The target is a bacterial VOC family protein.

Target sequence: MGAKYAHTNLIARDWRRLATFYERVFGCTPASQERDLSGKWIEDATTIDGVHIRGIHLLLPGWGSSGPTLEIFQYSPQGPELSKEINRLGFGHIAFRVDDVEAVRRAVIANGGRDYGEQVTTRIPGEGAITFVYMADPEGNIIELQSWAAEESRGTTNRPPASSWGG

Starting minibinder sequence: MPETLWDRMSPGEREAYKALMARLDDEYDEASAEQQKFIAAGDPEAADVALDEMKAIARVILKLKKRVFN

This is the structural model for those sequences.
């Protein structure tokens, strides 16, 4: 009986708009019915009197239908909006492995996100070459786009491809 | 408390359900790869068609889970 990762949660001002972003850019599709939560049980769980939560779970791509989800909730009342800096203490960012980082970067911008950092390619000893960029989704949450390349034509890796270990 | 369909299914029926879900996962992954291909080509309309396919598969998966476990 080991632990199994269930979801990462995002708190959104507009959960439908944010869900659409993740659908269109990454193919995260509905993994649950829409949530519409209220009552003493959720007030007790959240410690917020009169709380009402709407939202959805989206399936994260690459893990099958039993895999982890991205849970996007919209609260009423809404909590304070804190600055979203890459080095702020706490939960930092989530990452998606993609085939073409530059193309997905453009899709992020086209769907209401924005640049955060510059795109870089660097070699990680023992792991291969990573191309990555930090971006922000339409509500300012930091996301990482990444792709890995091995030196397949010139050598052998001693480890499984990064897609087996990225998570 | 009513039993779920899963509780009433035979081991063979449970294996058939798992095989069906694995096939749907494979079809989903193929559509996901197509979406990323069209994003790379700068063709958002074709990417949205692939996304619609992914959503259709996801709806079937959700309905099956609801029938079997609800």

All structures and effects on binding described here are computed predictions rather than measurements.

The first design makes the binder substitutions Asp25Asn, Gln35Asp and Met54Gln. Asp25 lies against target Gly64 and hydrogen-bonds to target Ser65, Gln35 bonds to the target backbone at Glu23, Arg24 and Gly27, and Met54 rests on that same glycine. Does this design bind more tightly than the starting binder?

Prediction: No; modelled binding is far weaker. No reliable bound arrangement emerges, so the new contacts are unknown. One possible cause is that a short, negative aspartate cannot donate hydrogen bonds to backbone carbonyls as glutamine can. The starting binder remains the current lead.

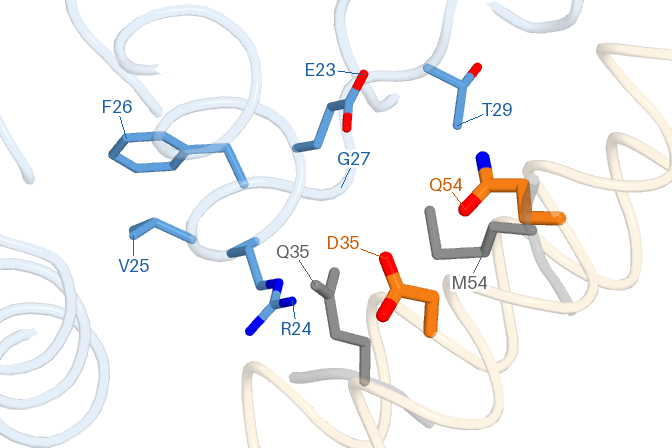
Gln35Asp and Met54Gln near target Glu23, Arg24 and Gly27, with old side chains gray, new ones orange and target residues blue. The close-ups each come from a single predicted structure, whose polar contacts are dashed; the description keeps to bonds found in a majority of the models.

Next come Met21Tyr, Ala40Gly and Leu51Ala. Met21 grazes target Ser65, Ala40 just reaches target Asp100 and Ala103, and Leu51 lies against target Glu23 and Arg24. Is this a gain, a loss or neutral for binding?

Prediction: A large computed loss, with no dependable placement on the target. Alanine removes much of leucine's packing surface, and glycine tends to loosen a helix, so either could contribute.

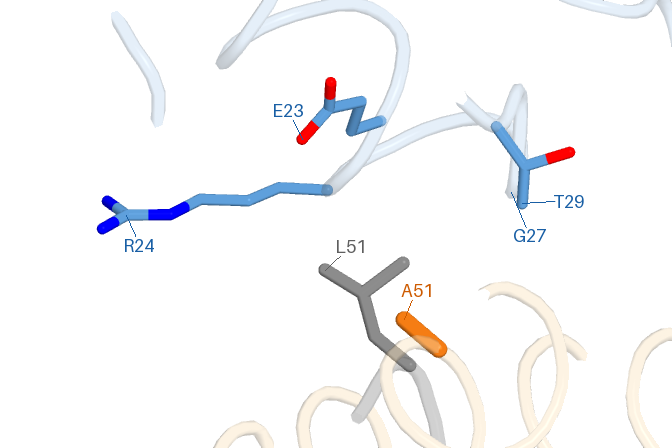
Leu51Ala beside target Glu23, Arg24, Gly27 and Thr29.

Lys18Glu, Met21Ile and Gln35His all fall in the binder's first helix. Lys18 has no lasting target contact, Met21 brushes target Ser65, and Gln35 bonds to the target backbone. Is binding lost?

Prediction: No, it is predicted to improve, and this design becomes the current lead. His35 keeps the backbone hydrogen bond to target Arg24 and leans on target Phe26, while binder Ile39 gains contact with target Ala107. Glu18 and Ile21 remain as peripheral as the residues they replace. A ring that can both bond and pack makes histidine the plausible contributor, although it is not tested alone.

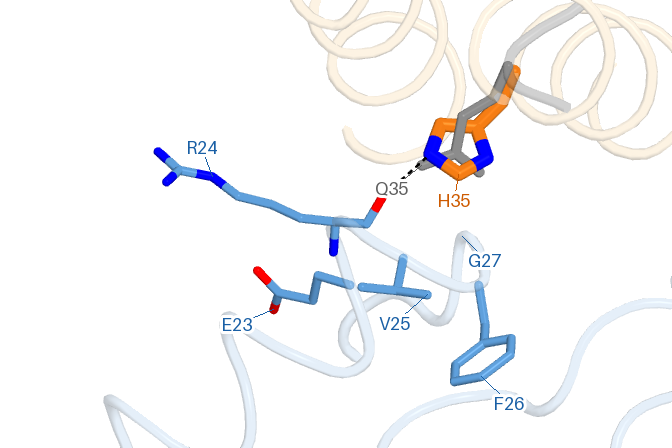
Gln35His with the target stretch from Glu23 to Gly27.

In the binder's second helix, Ala58 only skims target Thr29 and Pro30. How would Ala58Leu change the interaction?

Prediction: It is expected to strengthen it, and Leu58 joins the current lead. The leucine settles against target Thr29, Ala31 and Leu59, and binder Leu51 now reaches target Gly27. Two hydrogen bonds to the target backbone disappear, from binder Tyr28 to Gly27 and from binder Lys65 to Ser65. This lone substitution earns the credit, probably because covering a largely nonpolar patch outweighs those bonds.

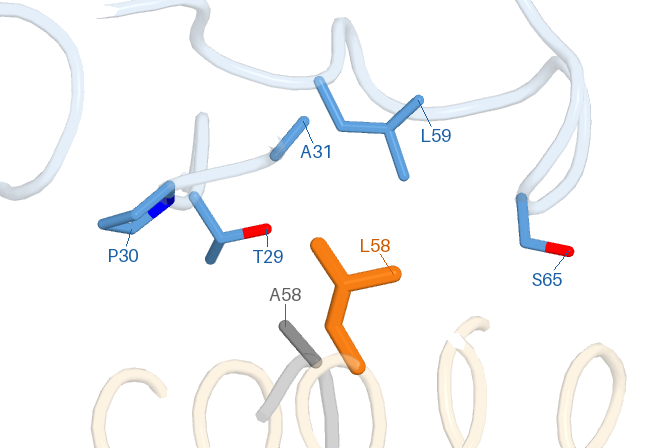
Ala58Leu among target Thr29, Pro30, Ala31 and Leu59.

Binder Leu51 now covers target Glu23, Arg24 and Gly27, Met54 touches target Gly27 and Thr29, and Lys65 hydrogen-bonds to target Ser65 and Ser66. Do Leu51Asp, Met54Ser and Lys65His together hurt or help?

Prediction: They hurt modelled binding badly, leaving no trustworthy complex. Two nonpolar side chains become small and polar, which likely strips away packing, and the aspartate may also repel target Glu23.

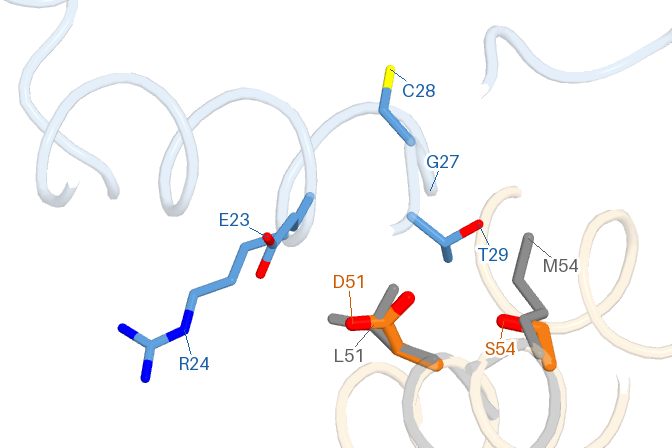
Leu51Asp and Met54Ser, laid onto the earlier design's pose, near target Glu23, Arg24, Gly27 and Thr29.

Asn70, the binder's last residue, makes no consistent contact with the target. Does the Asn70Gln design bind more tightly than the current lead?

Prediction: No, computed binding is essentially unchanged. Gln70 also stays clear of the target, so a slightly longer amide presumably has nothing to act on. The current lead keeps Asn70.

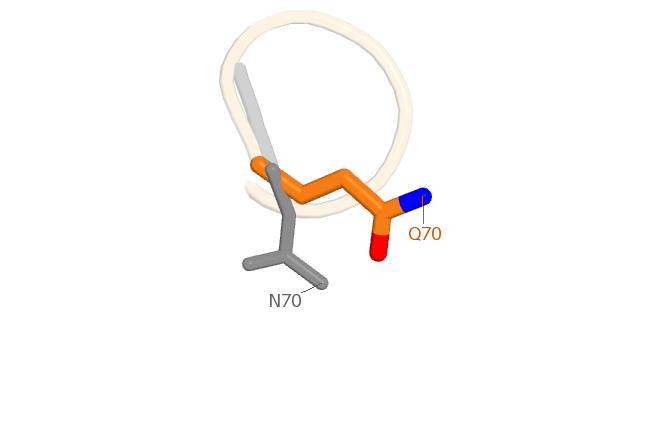
Asn70Gln, with no target residue close enough to draw.

Consider Gln36Arg, Met54Leu and Ile61Leu. Gln36 hydrogen-bonds to the backbone of target Val25, Met54 spans target Gly27 and Thr29, and Ile61 rests on target Ser65. Is the result a gain, a loss or neutral?

Prediction: A predicted loss. Arg36 trades the backbone bond for a salt bridge with target Asp99, Leu54 retains only target Thr29, and Leu61 hardly reaches target Ser65. The new charge pair apparently does not repay the lost bond and thinner packing.

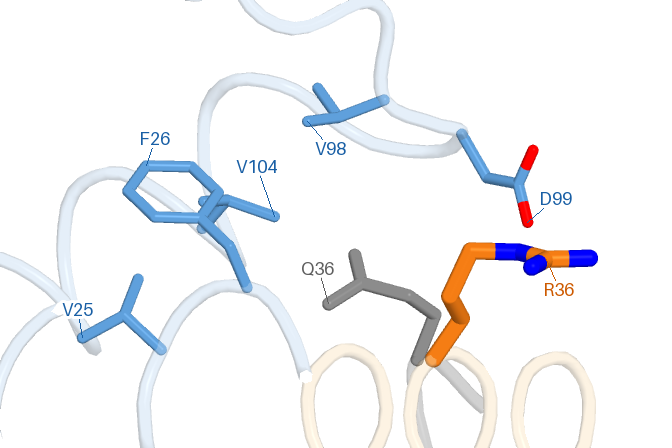
Gln36Arg near target Val25, Phe26 and Asp99.

Another design combines Asp48Glu, Leu51Met and Ile61Ala. Asp48 grazes target Arg24, Leu51 sits over target Glu23, Arg24 and Gly27, and Ile61 meets target Ser65. Is binding lost?

Prediction: Yes, modelled binding declines sharply. Glu48 finds no lasting partner, Met51 misses target Gly27, and Ala61 only brushes target Ser65. Binder Tyr28 and Lys65 regain their bonds to the target backbone, but Tyr28 no longer lies against target Thr29. Close packing again seems to matter more than those bonds.

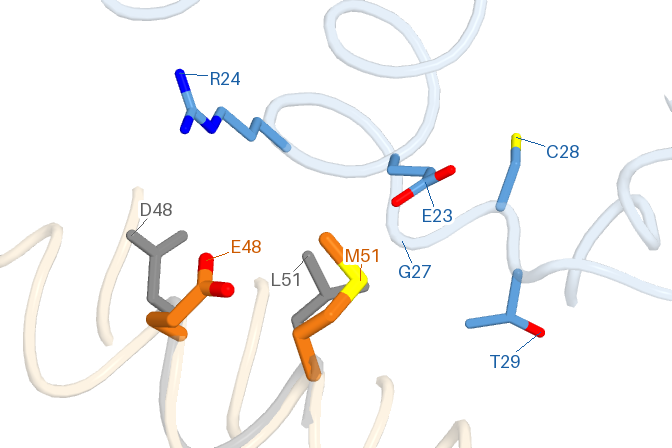
Leu51Met and Asp48Glu beside target Glu23, Arg24 and Gly27.

Binder Leu51 adjoins target Glu23 and Arg24, Leu58 covers target Thr29, Ala31 and Leu59, and Lys65 bonds to target Ser65 and Ser66. How would Leu51Lys, Leu58Trp and Lys65Tyr change the interaction?

Prediction: They are expected to weaken it greatly. With no credible bound structure, the cause is uncertain. Tryptophan may be too bulky for the space leucine fills, and Lys51 puts a charge where a nonpolar side chain sat.

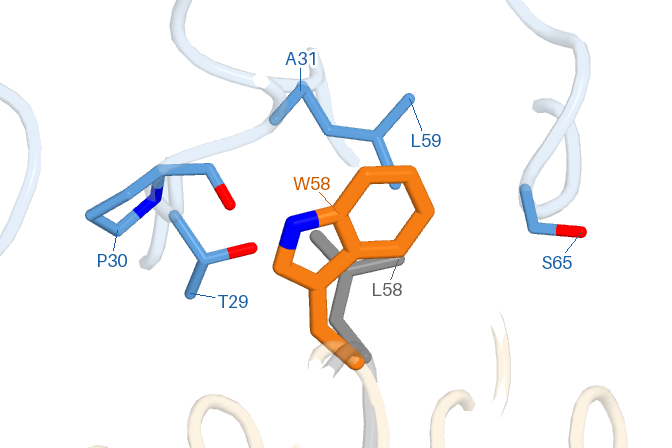
Leu58Trp, laid onto the earlier design's pose, with target Thr29, Ala31 and Leu59.

Now take Tyr28Phe, Gln36Ala and Leu51His. Tyr28 touches target Thr29 and Leu59 and hydrogen-bonds to the threonine, Gln36 bonds to target Val25, and Leu51 covers target Glu23, Arg24 and Gly27. Do these substitutions hurt or help?

Prediction: They hurt predicted binding. Phe28 keeps the packing without the hydrogen bond, and Ala36 loses touch with the target. His51 bonds to the backbone of target Cys28 but leaves target Arg24, and binder Lys55 loses its salt bridge to target Glu23. The cost may be spread across these changes.

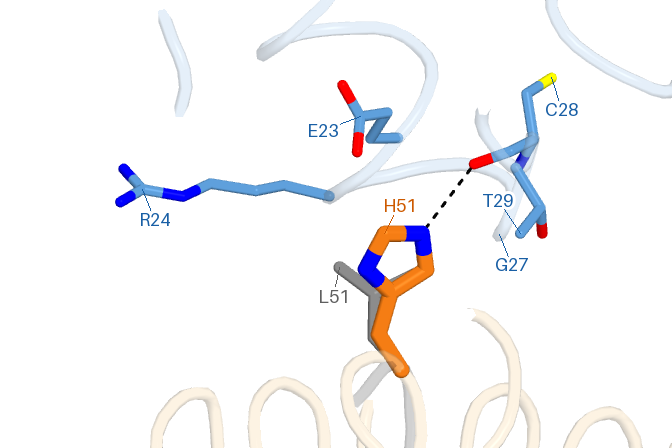
Leu51His near target Glu23, Gly27 and Cys28.

Binder Lys55 pairs with target Glu23 and lies along target Thr29 and Pro30. Leu58 occupies the patch around target Ala31, and Lys65 bonds to target Ser65 and Ser66. Does a design with Lys55Glu, Leu58Lys and Lys65Arg bind more tightly than the current lead?

Prediction: No; computed binding is much weaker. Glu55 brings a negative charge close to target Glu23, likely turning attraction into repulsion, and Lys58 places a charged residue on a largely nonpolar patch. Both Lys58 and Arg65 bond to the backbone of target Ser65, evidently without compensating.

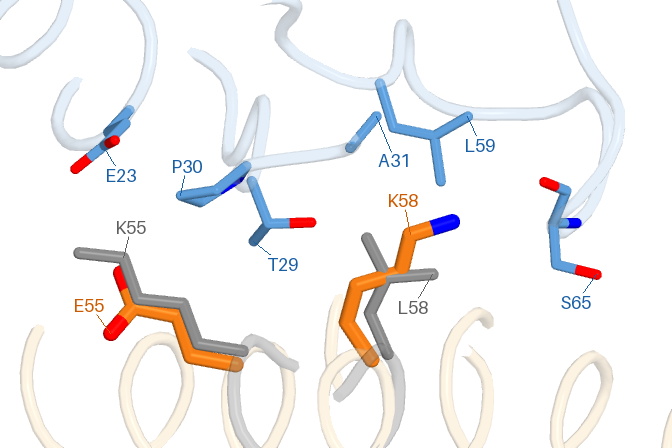
Leu58Lys and Lys55Glu with target Glu23, Thr29, Ala31, Leu59 and Ser65.

Phe69, at the end of the binder's second helix, has no regular partner on the target. Is Phe69Ala a gain, a loss or neutral?

Prediction: Neutral, as modelled. Ala69 is equally uninvolved, suggesting that the ring adds little to the interface. The substitution is not carried forward.

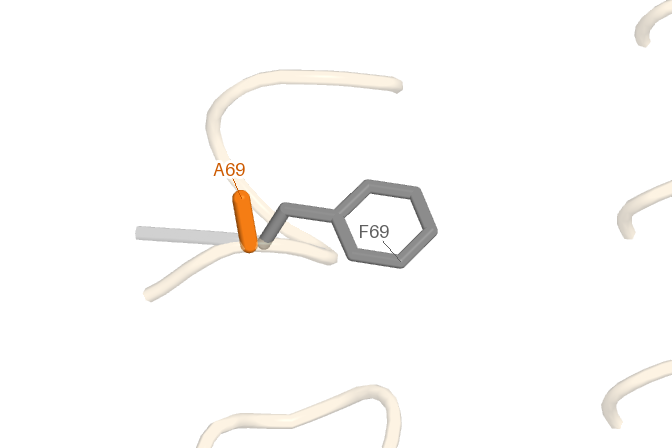
Phe69Ala, with no target residue near enough to show.

The next design carries Leu51Tyr, Ile61Leu and Lys65Ile. Leu51 contacts target Glu23, Arg24 and Gly27, Ile61 leans on target Ser65, and Lys65 bonds to target Ser65 and Ser66. Is binding lost?

Prediction: Yes, predicted binding falls steeply. Tyr51 hydrogen-bonds to target Glu23 and the backbone of target Cys28, and Leu61 keeps its contact. However, binder Lys55 loses its salt bridge, Ile39 leaves target Val104 and Ala107, and Ile65 cannot bond to the serines. The large tyrosine may win local contacts at the expense of the wider fit.

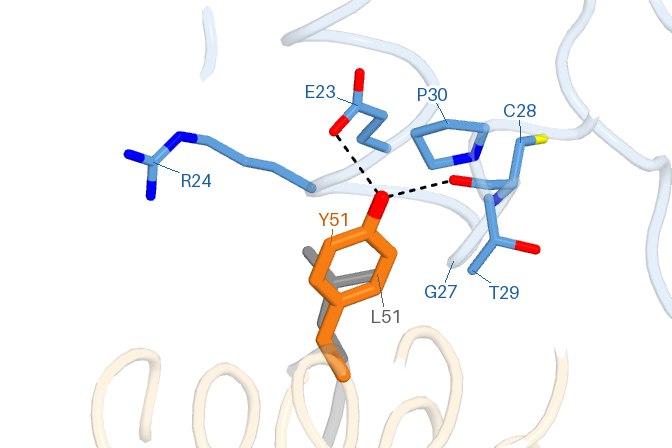
Leu51Tyr beside target Glu23, Gly27, Cys28 and Thr29.

Binder Leu51 and Lys55 both meet target Glu23, one through packing and the other through charge, while Ile61 touches target Ser65. How would Leu51Val, Lys55Arg and Ile61His change the interaction?

Prediction: They are expected to weaken it severely. Arg55 preserves the salt bridge but loses target Pro30, and Val51 reaches only target Glu23. His61 lies against target Ser65 and Ser66, while binder Lys65 loses its bonds to both. Valine may be too short, and histidine may crowd out the lysine.

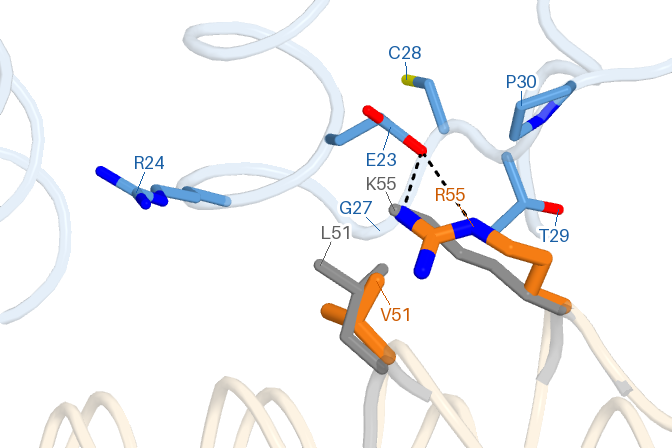
Leu51Val and Lys55Arg near target Glu23, Thr29 and Pro30.

Binder Ile39 nestles against target Val104 and Ala107, Ala40 skims target Asp100 and Ala103, and Leu51 covers target Glu23, Arg24 and Gly27. Do Ile39Val, Ala40Leu and Leu51Asp hurt or help?

Prediction: They hurt computed binding greatly. Val39 makes only glancing contacts, and Asp51 sits near the like charge of target Glu23. Leu40 does fit against target Asp100 and Ala103, but any benefit is probably swamped by repulsion and lost packing.

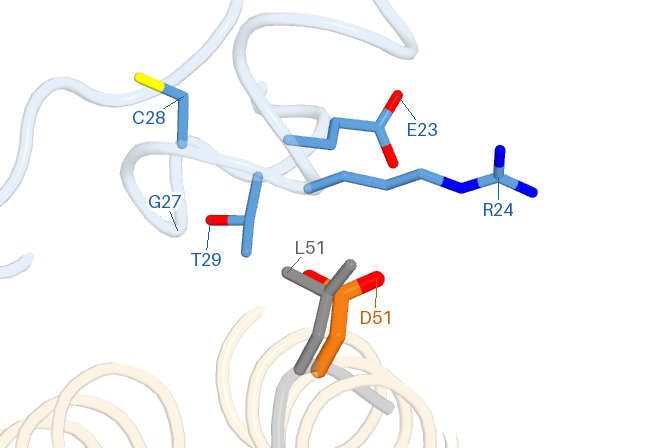
Leu51Asp with target Glu23, Arg24 and Gly27.

Tyr28Phe, Leu51Asp and Met54Val alter the middle of the interface. Tyr28 contacts target Thr29 and Leu59, Leu51 lies over target Glu23, Arg24 and Gly27, and Met54 meets target Gly27 and Thr29. Does this design bind more tightly than the current lead?

Prediction: No; modelled binding is far weaker, and the binder finds no well-defined position. Repulsion between Asp51 and target Glu23 is again a reasonable suspect, perhaps compounded by valine's shorter reach.

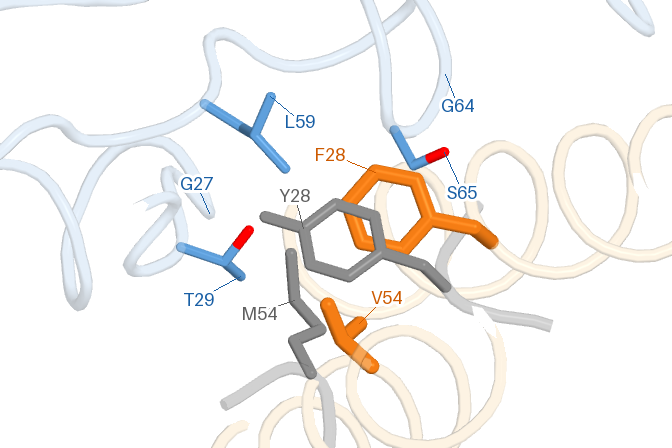
Tyr28Phe and Met54Val near target Gly27, Thr29 and Leu59.

Consider Glu3Pro, Tyr28Leu and Ala40Ile. Glu3 sits in a binder loop without lasting target contact, Tyr28 bonds to target Thr29 and touches target Leu59, and Ala40 just reaches target Asp100 and Ala103. Is this a gain, a loss or neutral?

Prediction: A predicted gain, and all three substitutions enter the current lead. Ile40 presses against target Asp99, Asp100 and Ala103, and binder His35 adds contact with target Gly27. Pro3 stays uninvolved, Leu28 only grazes target Leu59, and binder Ile39 loses target Val104. The added surface at position 40 is the likeliest explanation, though it is not isolated. Tyrosine's hydrogen bond appears dispensable in this setting.

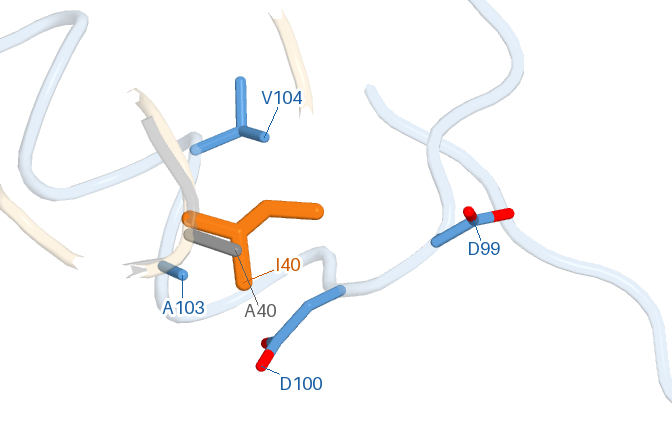
Ala40Ile among target Asp99, Asp100, Ala103 and Val104.

Binder Ile40 now covers target Asp99, Asp100 and Ala103, Leu51 meets target Glu23, Arg24 and Gly27, and Leu58 rests on target Thr29, Ala31 and Leu59. Is binding lost with Ile40Met, Leu51Lys and Leu58Ile?

Prediction: Yes, computed binding drops sharply. Met40 keeps the same partners, but Lys51 loses target Gly27, and Ile58 gives up target Thr29 and Ala31 while touching target Leu59 and Ser65. The contacts point toward positions 51 and 58, and suggest that shape matters even between the isomers leucine and isoleucine.

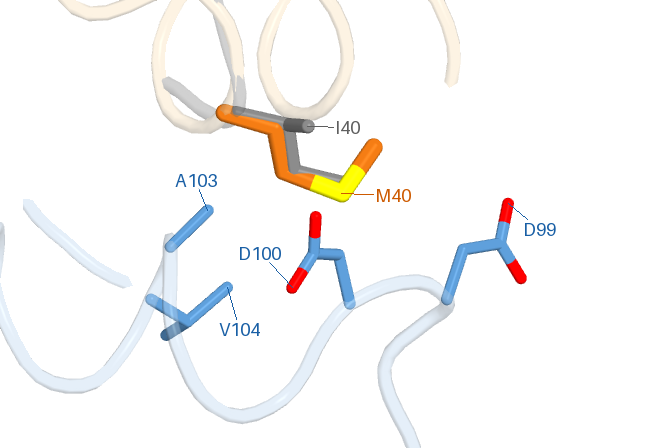
Ile40Met beside target Asp99, Asp100 and Ala103.

The best design overall carries Glu3Pro, Lys18Glu, Met21Ile, Tyr28Leu, Gln35His, Ala40Ile and Ala58Leu. It is predicted to bind far better than the starting binder, with a confidently modelled interface.

Final sequence: MPPTLWDRMSPGEREAYEALIARLDDELDEASAEHQKFIIAGDPEAADVALDEMKAILRVILKLKKRVFN

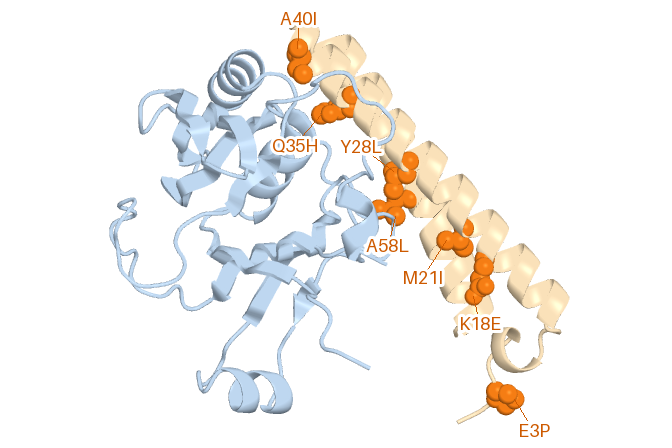
The whole final complex, with the target pale blue, the binder pale orange and side chains that differ from the start as orange spheres.

Against this target, the predictions favor medium-sized nonpolar side chains supported by well-placed polar ones. On the binder's second helix, the clearest case is leucine at 58, covering target Thr29, Ala31 and Leu59. They also favor leucine at 51 and methionine at 54 around target Gly27, and a positive residue at 55 facing target Glu23. Farther along, the best design keeps Ile61 on target Ser65, Leu62 on target Ala31, and Lys65 bonding to target Ser65 and Ser66.

On the first helix, the favored arrangement has Asp25 hydrogen-bonding to target Ser65, with His35 and Gln36 bonding to the target backbone at Arg24 and Val25. Isoleucines at 39 and 40 cover target Ala107 and the patch around target Asp100. Support for His35 and Ile40 comes only from combined substitutions, and the changes tried at binder positions 69 and 70 make little difference.

The predictions argue against negative charge at binder positions 51 and 55, charge or great bulk at 58, and shortening the side chains that pack against the target. Every design that replaces Leu51 fares worse, although each has other substitutions too. A new hydrogen bond or salt bridge is generally not expected to pay if it costs the surrounding fit.